The target is the UPF0102 protein SAMN04488242_1074 from Actinomycetes: MVRLGKVSRALGNHGERCAARYLETLGLEIVERNWRCPRGELDIVAFDPAEDTLVFVEVKTRSGPGFGSPLEAITYAKARRLYQLALLWLGSSGRRARHIRVDGVGVLFGGGAPQISHIRGIAS

Our starting binder is a nanobody of 119 residues: QVQLQESGGGLVQAGGSLRLSCAASGFTFEDNLNGWYRQAPGKEREFVAWILDEDMTIYADSVKGRFTISRDNAKNTVYLQMNSLKPEDTAVYYCARLVVIRWRLFAYWGQGTQVTVSS

The predicted pose of the binder on its target:
Amino acid sequence: MVRLGKVSRALGNHGERCAARYLETLGLEIVERNWRCPRGELDIVAFDPAEDTLVFVEVKTRSGPGFGSPLEAITYAKARRLYQLALLWLGSSGRRARHIRVDGVGVLFGGGAPQISHIRGIAS
Amino acid sequence: QVQLQESGGGLVQAGGSLRLSCAASGFTFEDNLNGWYRQAPGKEREFVAWILDEDMTIYADSVKGRFTISRDNAKNTVYLQMNSLKPEDTAVYYCARLVVIRWRLFAYWGQGTQVTVSS
């Protein structure tokens, strides 16, 4: 019987690498990965030079049939917390941009190349 | 619009304490990030501490355990309690407010207050 916690962490790390590659195909520059502070963590911070925008990306990874969209796991409370963490990152990093945005990227593994879903601008 | 005014700087002996204040005038606090930066002579401005409208804080490694940021919403004021001061803490301290409005990032700065720590 497979230990779901250990497999989920390895799958999550792979999903984040896939998400980062996907974001790079969109022209975004990866600025930070797995940033942590005492109050939480940010999966990916990316920069869109075309829109002068810092994009804070939550990555959710799923595998196997029968699962819904990976992004169904992002709640309103989580999205609000991501905005708060993004503000903390901006203050501590000193990095600047005209705009900021919080996105969700879902990575679904299940028989072939991973399937990516991308929601731009999660919650206010 | 928003104006930030620092106070509480001065000359203090190493090991001593100071409390900086940053009073904001104009509009009231909303969801925004308030904090402190410092700039020593000949160096770039560096991050010291931030506080969000809840009790979410982050500190630079160099000040963790010695400095405490807090806020008093009734007075529209943010504080930096600086304990166990070292000569390397000598700098001009600036308060700052970072706000996101409709996806746009705005930063407001005070004019700075000098802190000098003698050995």

The site combines a helical stretch of the target, from R80 to S92, with the loop and strand that follow it, out to I100. Target W35, C37 and R39 lie alongside. Numbering runs sequentially along each chain, with no antibody scheme. Every structure and binding outcome here comes from computation rather than experiment.

The first candidate is D31T+L105F, in the binder's CDR1 and CDR3. The starting design has no reliable placement on the target, so we cannot say what the old residues touch. When you put this pair into the binder, predicted affinity falls. The placement remains uncertain, leaving no contacts to explain why.

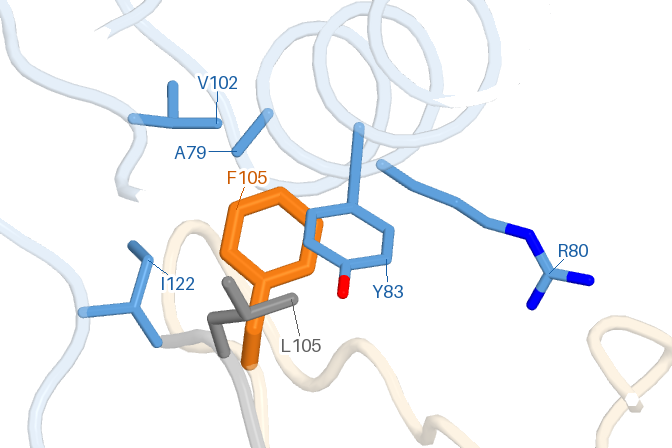
L105F near target Y83, V102 and I122, with the old binder laid onto the new pose, the old side chain gray, the new one orange and target residues blue. Only one of the repeated predictions is pictured each time, with dashes for its possible hydrogen bonds; the text goes by what most predictions agree on, which may be fewer bonds.

Next, L33S+W103G shrinks two hydrophobic side chains in the same loops, their partners also unknown. If the starting binder is given these edits, it is predicted to bind worse. Again, no trustworthy pose emerges.

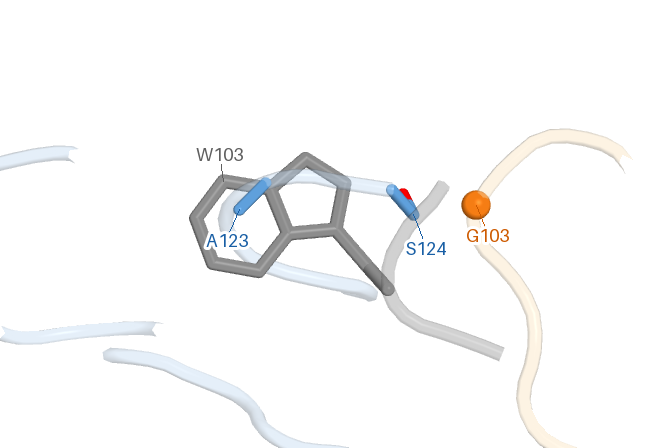
W103G near target A123 and S124, with the old binder laid onto the new pose.

L105E+A107W puts an acid and a large ring into the still unplaced CDR3. Relative to the start, the pair is predicted to disfavor complex formation. The model is too uncertain to offer a reason.

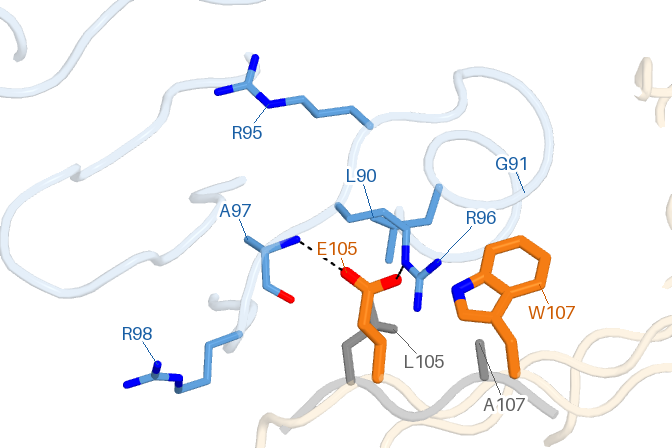
L105E+A107W with target L90, R96 and R98.

R104Y+L105F makes two neighboring CDR3 residues aromatic, again with no known contacts beforehand. Modeling suggests that the binder loses affinity. It still finds no dependable pose, and the starting design remains the current lead.

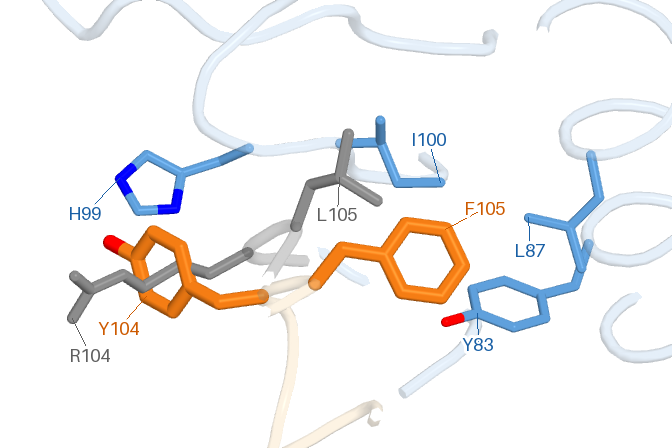
R104Y+L105F near target Y83, L87, H99 and I100, with the old binder laid onto the new pose.

Now take L52T in CDR2, which exchanges a leucine with no assignable partners for a smaller, polar residue. When you make this edit, predicted affinity rises sharply, and this becomes the current lead. We now have a pose to read: binder T52 hydrogen-bonds to target Q84 and rests against Q84, L87 and L88. Threonine probably suits this spot because it offers a hydroxyl to the glutamine and a methyl to the leucines while taking up little room.

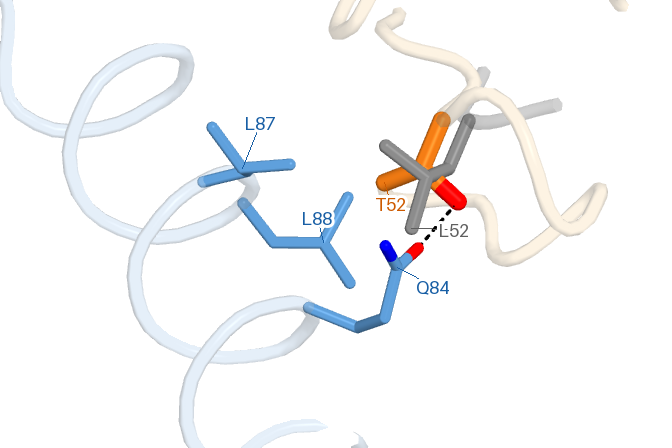
L52T with target Q84, L87 and L88.

On that background comes L98V+A107E, in CDR3. Binder L98 lies against target R96, while A107 makes no lasting contact. Given both edits, the binder is predicted to bind better, so both are carried forward. V98 only grazes target R96, but E107 forms a salt bridge with it, and binder W103 picks up target A123. The new charge pair is a plausible cause, though neither edit is tested alone.

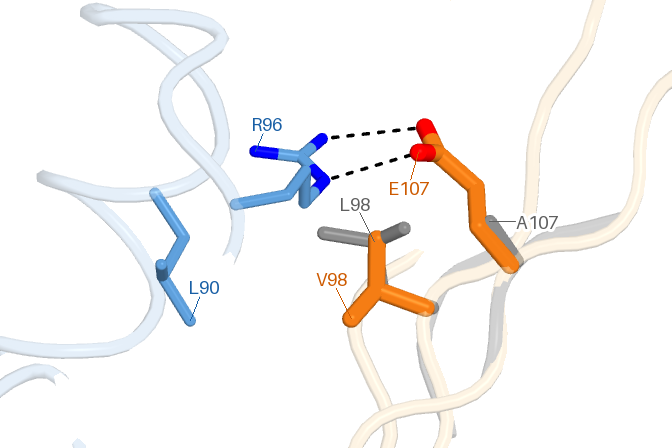
L98V+A107E with target L90 and R96.

V98E turns the valine that grazes target R96 into another acid. Relative to the current lead, it is predicted to strongly disfavor complex formation. Yet E98 both presses against that arginine and forms a salt bridge with it. Elsewhere, binder T52 loses target L87. There is also a shift along the helix: binder Y37 and F47 engage target G91, and binder W50 moves its hydrogen bond from the backbone of target G91 to that of L87. Perhaps a second acid, with E107 already serving the arginine, costs more in lost hydration than it returns.

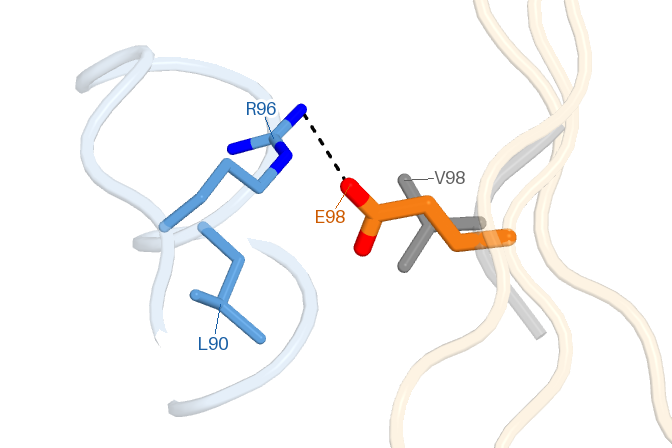
V98E with target L90 and R96.

T52H replaces the threonine that bonds to target Q84 and touches L87 and L88. Modeling suggests a large loss of affinity. H52 keeps only the L87 contact, and binder E54 loses both its salt bridge to target R80 and its packing against Q84. New contacts with target G91 and R39 do not compensate. The ring may be too bulky to let CDR2 sit closely on the helix.

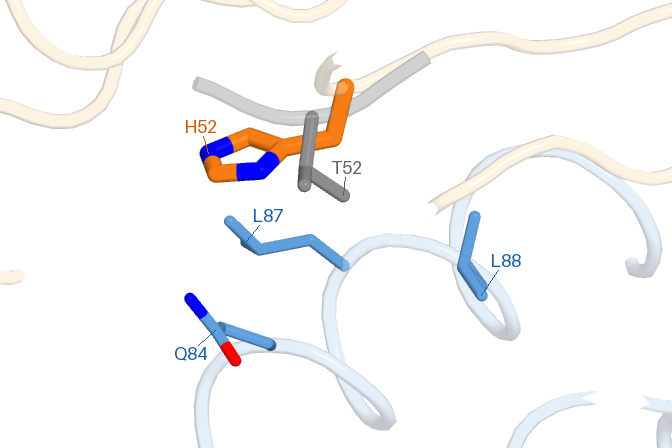
T52H with target Q84, L87 and L88.

Back in CDR1, we have D31T+L33K. Binder D31 has no regular partner, and L33 leans on target L87. When you put these edits in, computed affinity falls. T31 stays free, K33 still reaches the leucine, and the shift along the helix recurs. A charge beside a hydrophobic patch may be costly, but we cannot separate the two edits.

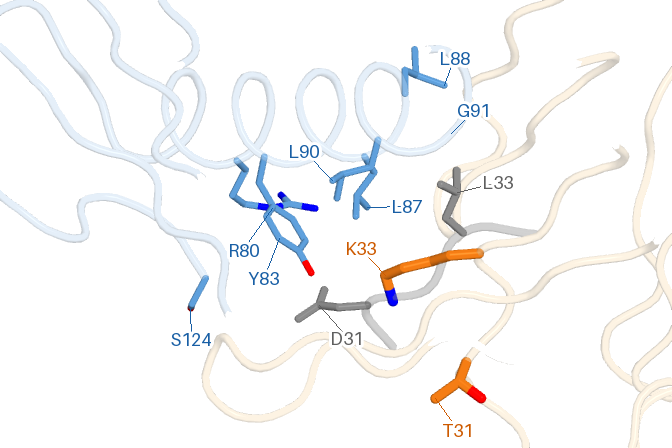
D31T+L33K with target R80, Y83, L87 and L90.

L33V+T57P shortens that same leucine and changes a CDR2 threonine that just brushes target R39 and L88. With this pair, the binder is expected to bind worse. Both new residues keep the old contacts, while binder I58 gains target S92 and binder T52 loses target L87. Proline might constrain CDR2 awkwardly, or valine might fill the space less well.

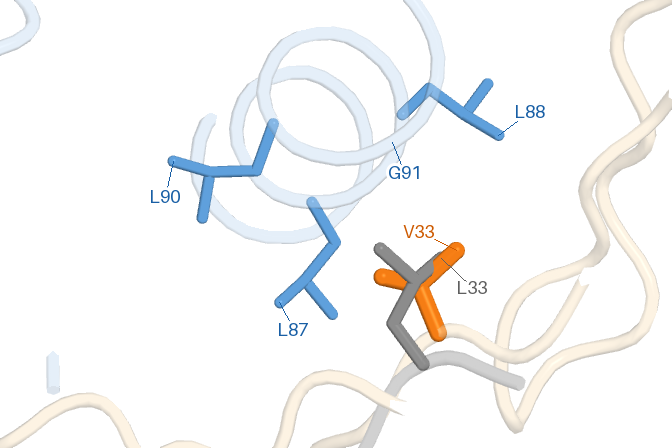
L33V with target L87, L88, L90 and G91.

L33F, on its own, puts a ring where leucine meets target L87. Compared with the current lead, it seems in the model to disfavor complex formation. F33 reaches target Y83 as well as L87, but binder T52 loses its hold on L87, and the helix contacts shift as before. The larger side chain may crowd its CDR2 neighbor.

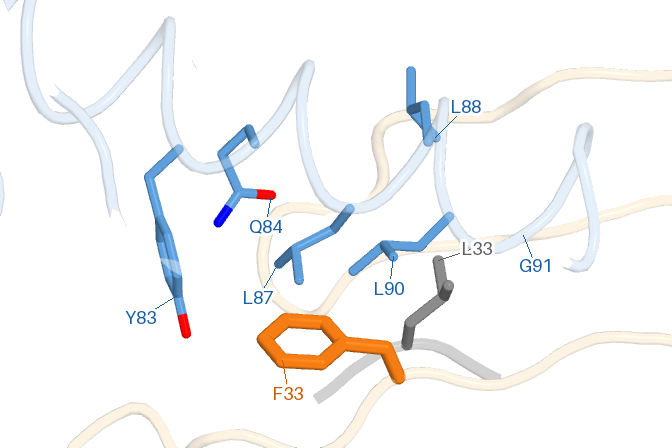
L33F with target Y83, Q84, L87 and L88.

The next candidate is T52Q+R104E. Binder T52 holds target Q84, L87 and L88, while binder R104 rests on target H99, close to the like charge of R98. Modeling suggests that the binder loses a great deal of affinity. E104 keeps the histidine contact and gains a salt bridge to target R98, but Q52 retains only L88. Binder D53 also loses its bond to target Q84, and binder E54 its bridge to target R80. The resemblance to T52H points to excess size at position 52, although R104E may contribute.

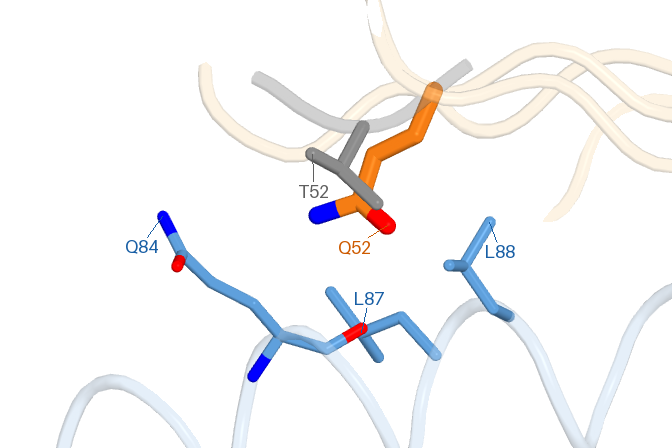
T52Q with target Q84, L87 and L88.

D31Q+V98A changes an aspartate with no steady partner and the valine at the edge of target R96. When you introduce the pair, predicted affinity drops. Neither new residue keeps a target contact. Alongside the familiar helix shift, binder M56 loses target L85 and binder L105 loses target I100. Valine may help support CDR3, though this pair cannot establish that.

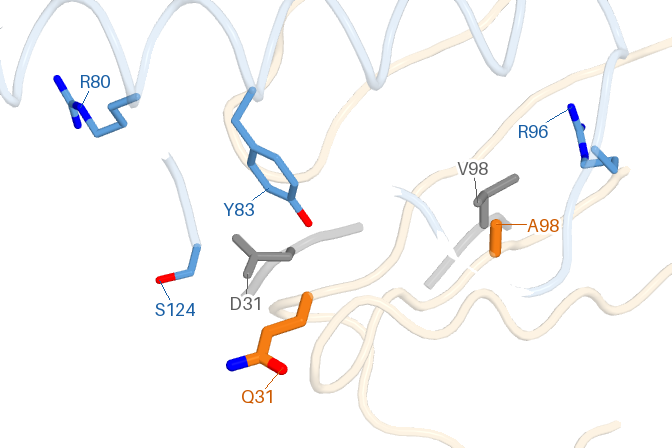
D31Q+V98A with target R80, Y83, R96 and S124.

Now L33S+W103G is applied to the current lead. Here binder L33 touches target L87, and binder W103 lies against target A123 and S124 while its backbone bonds to that of target I100. Given these edits, the binder is expected to bind better, and both are carried forward. S33 still touches the leucine, and G103 keeps the backbone bond while giving up the tryptophan's packing. Binder L105 loses target I100, and the helix shift appears, as it does in several losing candidates, so the contacts do not explain the gain. Less bulk may let the loops settle more easily. Remember that this same pair ranks worse on the starting design: its effect depends on the surrounding sequence.

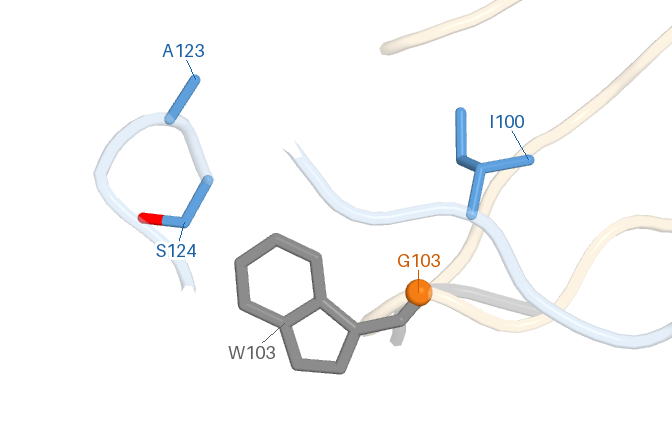
W103G with target I100, A123 and S124.

W50H changes the CDR2 tryptophan that now bonds to the backbone of target L87 and covers L88 and G91. Relative to the current lead, it is predicted to disfavor complex formation. H50 keeps only G91, binder Y37 loses a hydrogen bond to target R96, and binder R104 stops packing against target R98. Histidine is probably too small to span this face of the helix.

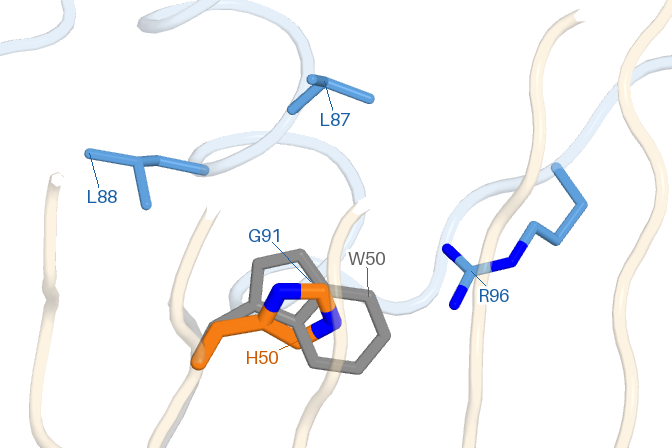
W50H with target L87, L88, G91 and R96.

Consider T57A+L105Y. Binder T57 skims target R39 and L88, while binder L105 nestles against target L90 and R96 and pairs its backbone with that of R98. Modeling suggests that affinity declines. A57 keeps the light contacts, and Y105 keeps all but R96. Binder S33 and W50 lose contacts with target L87, and binder Y37 trades target R96 for G94, though CDR2 gains contacts with target R80 and Q84. The tyrosine may nudge the binder out of place, but its effect is not isolated.

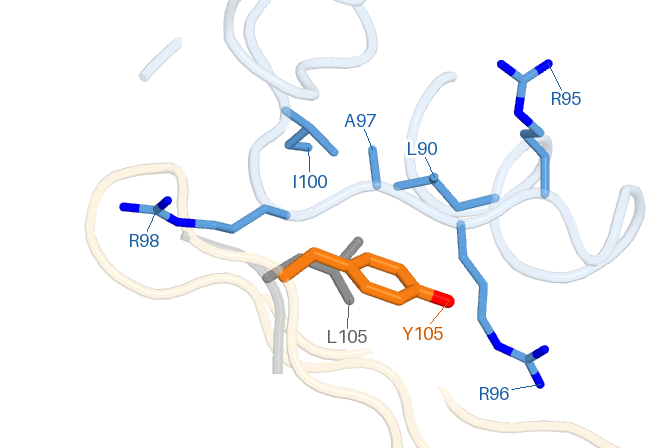
L105Y with target L90, R96, R98 and I100.

The best design of the series carries L33S+L52T+L98V+W103G+A107E and is predicted to bind far better than the start, with a confidently modeled interface: QVQLQESGGGLVQAGGSLRLSCAASGFTFEDNSNGWYRQAPGKEREFVAWITDEDMTIYADSVKGRFTISRDNAKNTVYLQMNSLKPEDTAVYYCARVVVIRGRLFEYWGQGTQVTVSS

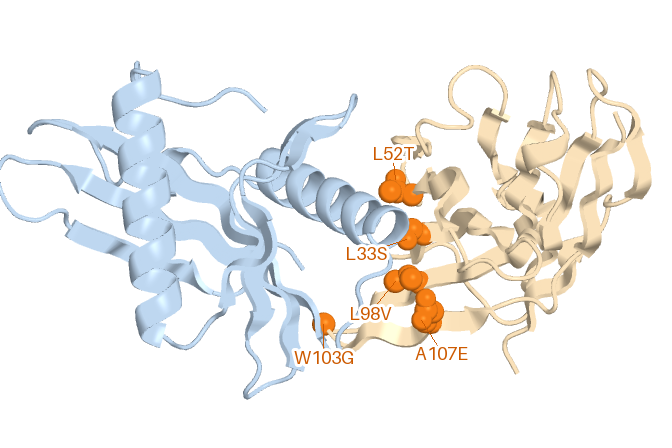
The whole final complex, with the target pale blue, the binder pale orange and side chains that differ from the start as orange spheres.

So what does this target want? Along its helix, the predictions favor a close-fitting CDR2, with a small, polar threonine at binder position 52 facing target Q84 and a broad tryptophan at binder position 50. Binder D53 and E54 supply polar partners for target Q84 and R80, while the hydrophobic M56 and I58 of the binder gather around target L88. Framework Y37 and F47 meet target G91.

Along the loop and strand, the predictions favor backbone pairing from binder positions 103 and 105 to target I100 and R98. The binder fares best with leucine at 105, and with valine at 98 accompanied by an acid at 107 for target R96. On that background, serine at binder position 33 and glycine at 103 are favored as a pair.

In the binder, the predictions argue against larger residues at 52, an extra acid at 98, phenylalanine at 33 and histidine at 50. They also counsel against judging an edit by one new salt bridge, since candidates that gain one can rank far worse while losing part of CDR2's grip on the helix.